# Shaping a minibinder against 3-demethoxyubiquinol 3-hydroxylase

The target, 3-demethoxyubiquinol 3-hydroxylase from Sphingomonadales: MSELSSQTPLETKISKKERDSMIRVDHAGEYGAIRIYAGQLAIMGDRTGRLSKMITRMAAQEDRHFAGFEKLIQERNVRPTLFQPVWKIAGFALGAATALIGPKTAMACTAAVESEIDEHYKSQMEKLGSDDNQLKNMIADYREDELEHRRHAIEEGAEHIPAYPVFYSLVRLGCRAAIELSKRF

The starting binder, 65 residues long: DDRRARLMIRLIAIILAFISDVFSIIEKMADGDIEDDEEAQELIEEMAEEYEELIKEIIEEAREQ

The site is a largely helical, hydrophobic stretch of the target from Leu82 to Ile101, joined by Ala42, Ile43, Leu181 and Phe185. The binder lays two helices against it. Each candidate adds one binder mutation to the current lead, which at first is the starting design. All structures and effects here are a model's predictions, unverified by experiment.

## The second helix and the end of the first

If Ile55Val were made, would predicted binding suffer? No, it would improve, and this candidate becomes the current lead. In the second helix, valine rests against target Phe92 just as isoleucine does, while binder Asp37 loses touch with target Leu82. The shorter side chain may fit more comfortably, but the contacts do not explain the gain.

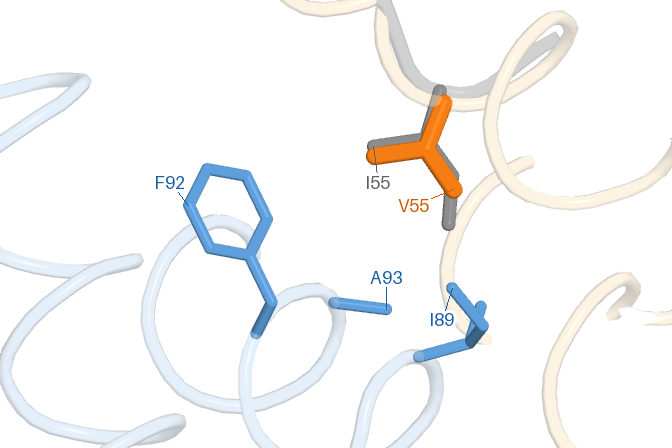
Ile55Val beside target Ile89, Phe92 and Ala93, with the old side chain gray, the new one orange and the target's residues blue. The close-ups each come from a single predicted structure, whose polar contacts are dashed; the discussion ignores those that don't recur across predictions.

True or false: Ala62Thr strengthens binding. False; predicted binding gets much weaker. Near the end of the second helix, alanine only grazes target Ile43 and Leu100, whereas threonine presses against Ile43. Contacts shift elsewhere too, with binder Leu11, Ile15 and Phe18 losing target Ala93, Ala90 and Pro85, respectively. The added bulk may nudge the binder out of position, and threonine also suits helices less well.

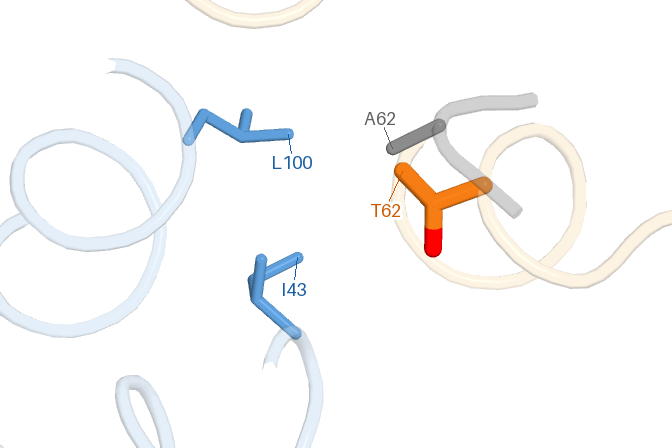
Ala62Thr with target Ile43 and Leu100.

Does Met29Phe give the target a stronger partner than the current lead? No, a much weaker one is predicted. At the end of the first helix, methionine lies against target Leu82, but phenylalanine finds no lasting contact. Binder Phe23 also loses target Leu181. A flexible chain can probably settle here where a rigid ring cannot.

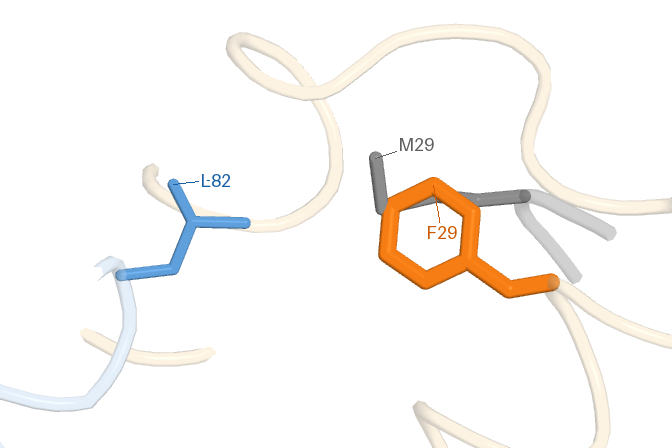
Met29Phe with target Leu82.

Would Glu52Ile harm binding? Yes, predicted binding falls sharply. In the second helix, glutamate forms a salt bridge with target Lys88 and leans on target Ile89. With isoleucine, the binder cannot be placed reliably, so its contacts are unknown. A branched hydrocarbon may be a poor neighbor for the charged lysine.

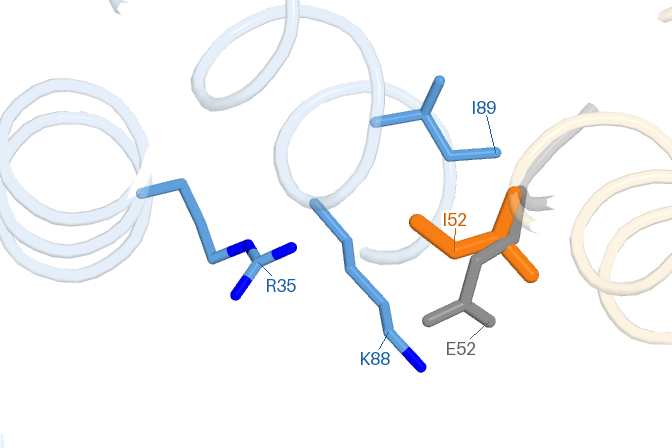
Glu52Ile with target Arg35, Lys88 and Ile89.

## The face of the first helix

True or false: Leu11Ile improves binding. False; modelled binding is far weaker. Leucine covers target Ala93, Ala96 and Ala97. Isoleucine misses Ala96, and binder Ile15 loses target Leu94. Since the two side chains are isomers, shape is the likely cause: branching next to the backbone seems to leave this alanine patch less well covered.

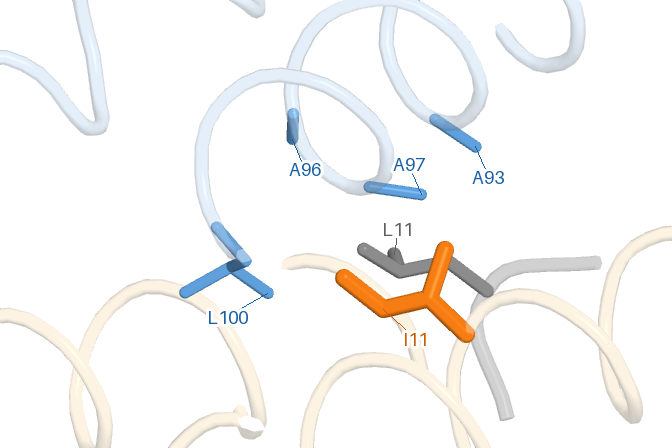
Leu11Ile with target Ala93, Ala96, Ala97 and Leu100.

Is a candidate with Leu11Asn a stronger partner than the current lead? No, it is predicted to be much weaker. Asparagine resembles leucine in outline but makes no stable contact with the alanine patch. Binder Arg4 also lets go of target Leu100, and binder Met8 of target Ala97. The target's methyl groups offer an amide no hydrogen bonds, which probably loosens this end of the helix.

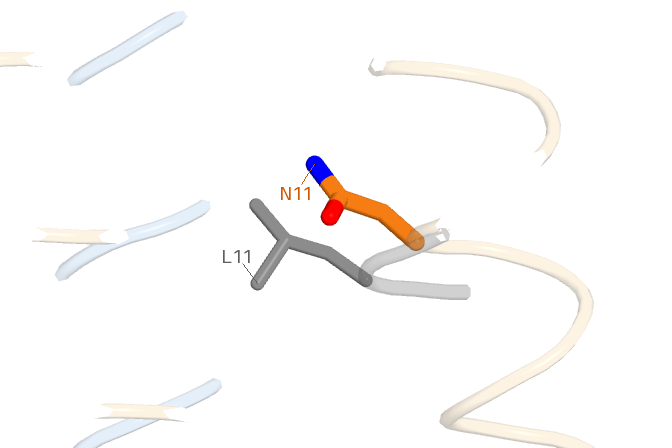
Leu11Asn, with the old binder overlaid on the new pose and no target residue near enough to draw.

If Phe18Lys were made, would binding suffer? No, it is expected to hold steady, and the lead stays as it is. Midway along the first helix, phenylalanine meets target Pro85, Val86 and Ile89, and lysine keeps Val86 and Ile89. Its hydrocarbon stem plausibly stands in for the ring while its charge points toward water.

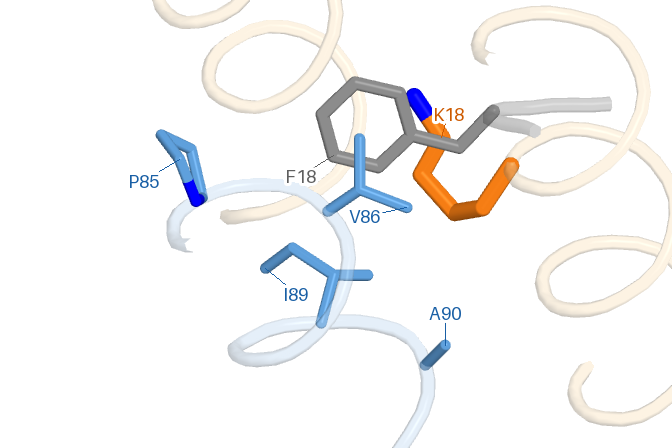
Phe18Lys with target Pro85, Val86, Ile89 and Ala90.

True or false: Leu11Ser tightens binding. False; predicted binding drops steeply. Serine loses leucine's hold on the target's alanine patch, while binder Met8 parts from target Ala97 and binder Ile15 from target Ala90 and Leu94. New contacts farther along, including binder Ile26 with target Leu181, do not compensate. Serine seems both too short and too polar.

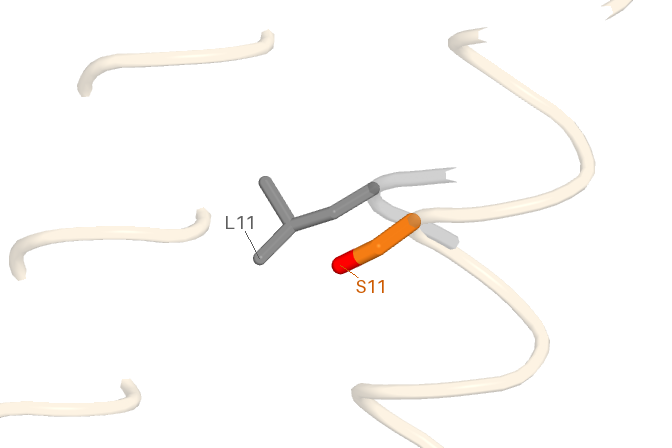
Leu11Ser, with the old binder overlaid on the new pose and no target residue within drawing range.

Does Ile15Thr make a stronger partner? No, a weaker one, by prediction. One turn beyond binder Leu11, isoleucine spans target Ala90, Ala93 and Leu94, but threonine reaches only Ala90. It keeps the branching with less hydrocarbon and an added hydroxyl, which likely suits this oily surface poorly.

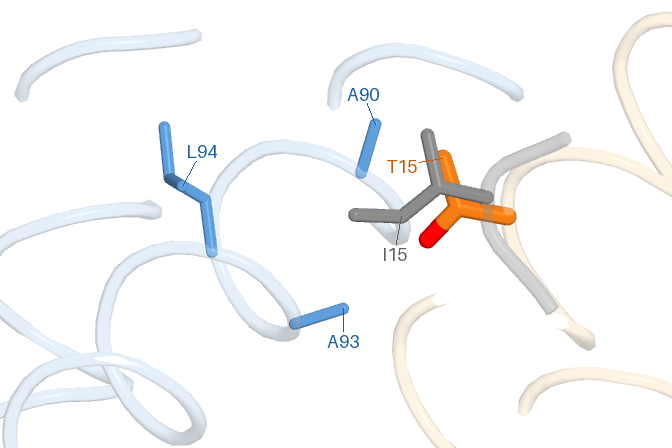
Ile15Thr with target Ala90, Ala93 and Leu94.

Would binding suffer with Ile12Met? No, computed binding stays level, and the mutation is not kept. Isoleucine just brushes target Ala97, and the longer methionine settles against it. Binder Ile15 meanwhile loses target Ala90, and binder Met29 gains target Phe185. A fuller contact at the margin apparently brings no net benefit.

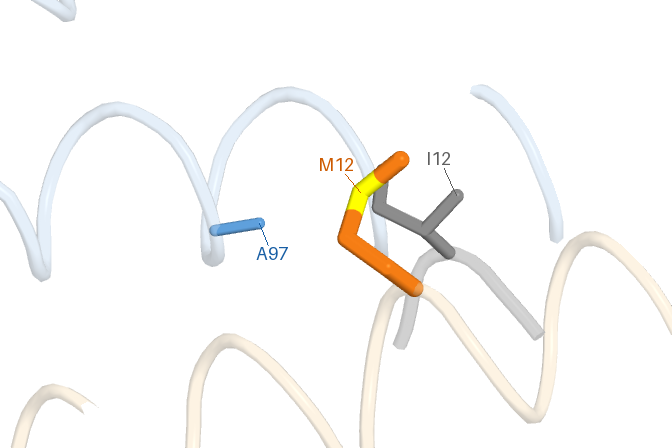
Ile12Met with target Ala97.

## The charged edges and the alanine patch

True or false: Arg63Glu strengthens binding. False; predicted binding gets far weaker. At the tip of the second helix, arginine donates a hydrogen bond to the backbone of target Ala42. Glutamate makes no dependable contact, even with positively charged target Arg47 nearby. A carboxylate cannot donate that bond, so the helix probably loses an anchor.

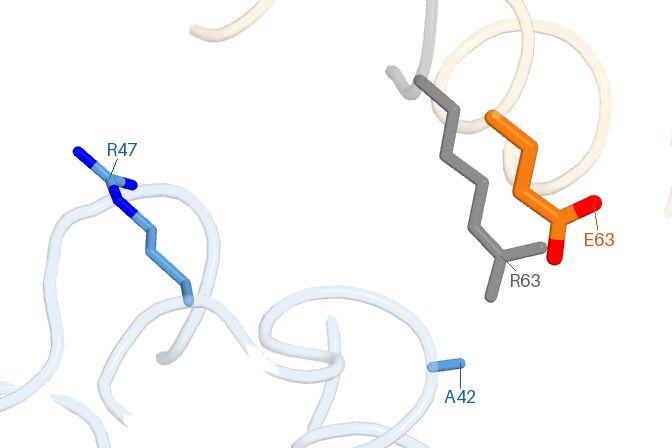
Arg63Glu with target Ala42 and Arg47.

Does Leu11Trp offer the target a stronger partner than the current lead? No, a weaker one is predicted, though the loss is smaller than with isoleucine, asparagine or serine. Like leucine, tryptophan covers target Ala93, Ala96 and Ala97. However, binder Arg4, Met8 and Ile15 lose packing against target Leu100, Ala97 and Ala90, respectively. The large ring may prop its neighbors away from the surface.

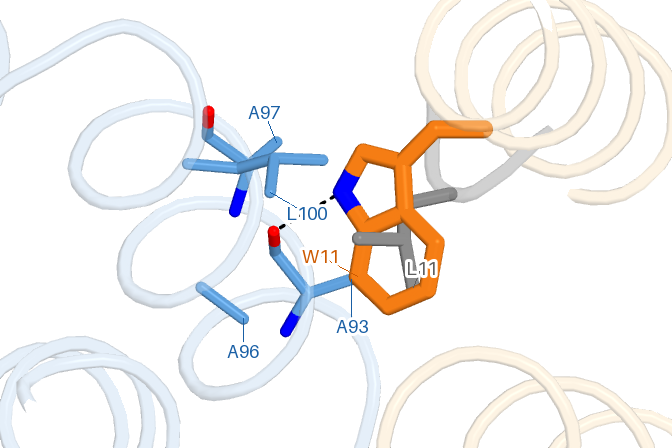
Leu11Trp with target Ala93, Ala96, Ala97 and Leu100.

If Glu52Asp were made, would binding suffer? No, it would hold steady in the model, leaving the lead unchanged. The shorter aspartate still touches target Ile89 but gives up the salt bridge to target Lys88. That bridge therefore looks dispensable. Set beside the isoleucine result, this suggests that an acidic, or at least polar, side chain is what counts.

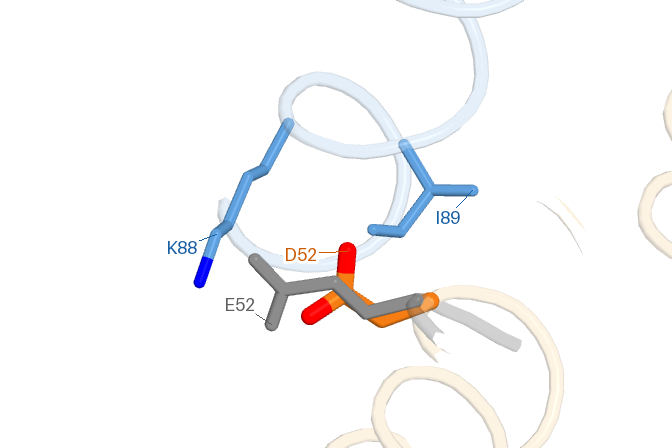
Glu52Asp with target Lys88 and Ile89.

## Hydrophobic contacts along both helices

True or false: Met8Ala strengthens binding. True; predicted binding improves, and this candidate becomes the current lead, carrying Val55 with it. Early in the first helix, methionine touches target Ala97 and Ile101. Alanine keeps both and adds Leu100, while binder Arg4 gains a hydrogen bond to the backbone of target Ala99. Some contacts farther along are lost, but the small side chain seems to let this end sit closer.

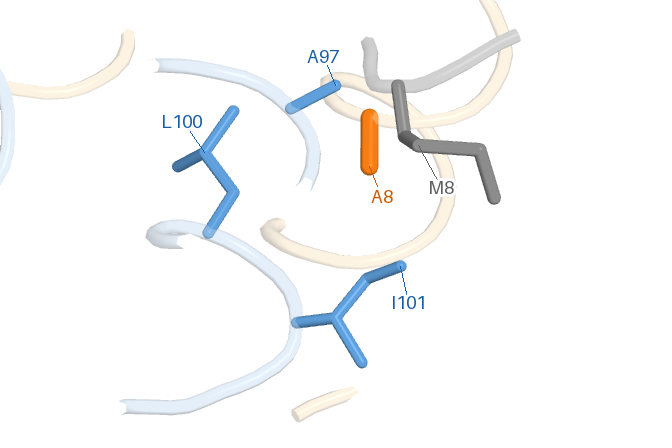
Met8Ala with target Ala97, Leu100 and Ile101.

Does Ile26Val produce a stronger partner than the current lead? No, an equivalent one is predicted, so isoleucine stays. Late in the first helix, both side chains nestle against target Phe83 and Phe185, and valine also meets target Leu181. Either branched hydrocarbon appears adequate for this aromatic corner.

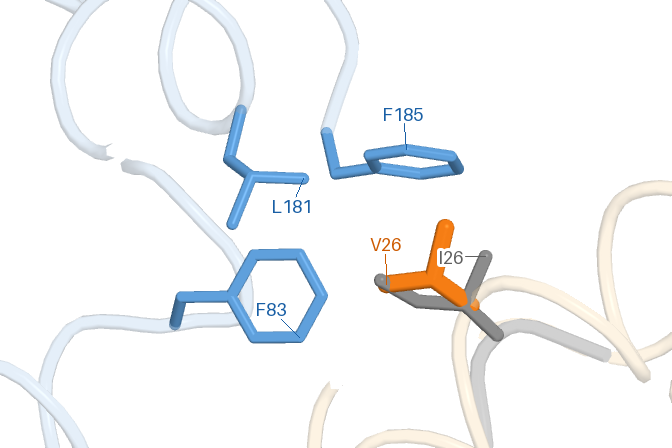
Ile26Val with target Phe83, Leu181 and Phe185.

Would Phe18Met weaken binding? No, modelled binding improves, and the mutation joins Ala8 and Val55 in the current lead. In this background phenylalanine contacts target Val86 and Ile89, and methionine extends that to Ala90. A flexible, uncharged chain may follow the surface better than the ring does. Lysine is flexible too, but its charge may explain why it only breaks even.

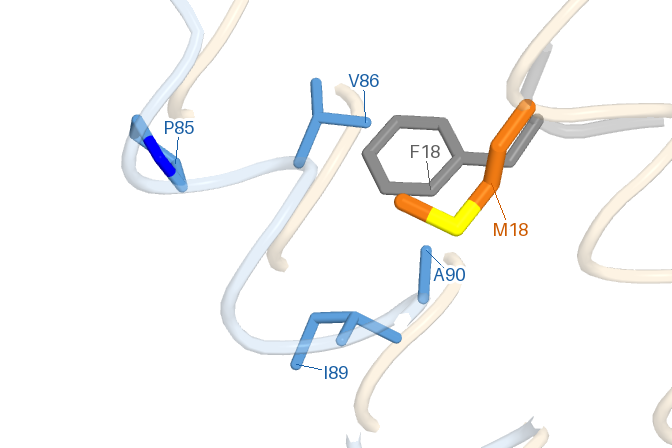
Phe18Met with target Pro85, Val86, Ile89 and Ala90.

True or false: Ile59Val improves binding. False; predicted binding is essentially unchanged, and the lead keeps isoleucine. In the second helix, isoleucine sits against target Phe92, whereas valine only skims it and target Ala42, Ile43 and Ala96. Binder Val55 picks up target Ile89, which may offset the looser fit.

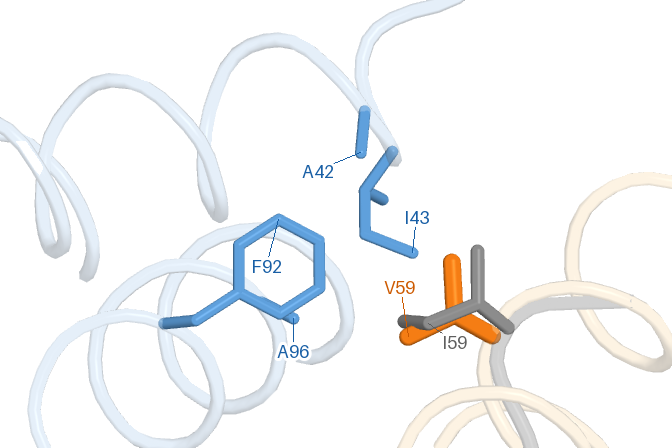
Ile59Val with target Ala42, Ile43, Phe92 and Ala96.

Does Lys56Met give the target a stronger partner? No, a comparable one is predicted, and the mutation is not carried forward. Lysine in the second helix makes no persistent contact, while methionine reaches target Phe92. Binder Arg63 also leaves the like charge of target Arg47. Both changes look helpful, so the contacts do not explain the flat result.

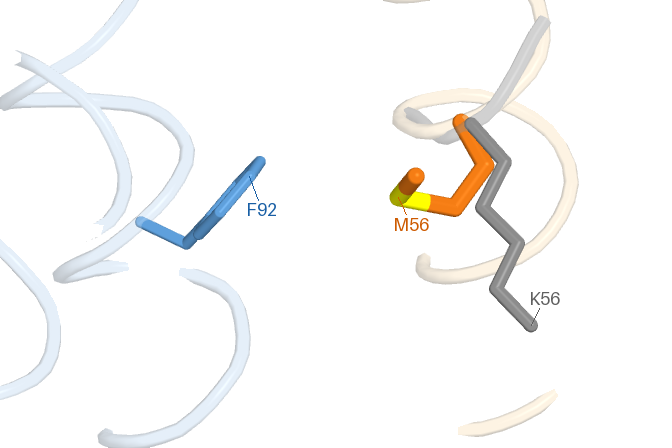
Lys56Met with target Phe92.

## What the target wants

The best design combines Met8Ala, Phe18Met and Ile55Val. It is predicted to bind far better than the starting design, with a confidently modelled interface.

Its sequence: DDRRARLAIRLIAIILAMISDVFSIIEKMADGDIEDDEEAQELIEEMAEEYEELVKEIIEEAREQ

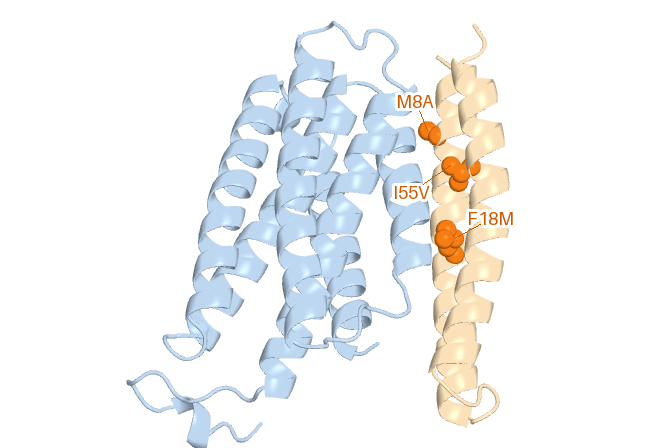
The final complex, with the target pale blue, the binder pale orange and the side chains that differ from the start as orange spheres.

Along the binder's first helix, the predictions favor hydrophobic side chains of closely matched size. Leucine at position 11, over target Ala93, Ala96 and Ala97, outperforms every replacement tried. Position 8 prefers a small alanine beside target Leu100 and Ile101, and position 15 prefers isoleucine to threonine against target Ala93 and Leu94. Flexible methionine suits position 18, on target Val86, Ile89 and Ala90, and position 29, on target Phe185. Position 26 accepts isoleucine or valine.

Along the second helix, they favor valine at 55 and isoleucine or valine at 59, near target Phe92. They also favor an acidic residue at 52 beside target Lys88, alanine at 62, and arginine at 63 to hydrogen-bond with the backbone of target Ala42.

They argue against polar residues at binder positions 11 and 15, early branching or a large ring at 11, phenylalanine at 29, isoleucine at 52, threonine at 62 and charge reversal at 63. Extra contact at positions 12 and 56 earns no predicted gain, so fit appears to matter more than simply touching more of the target.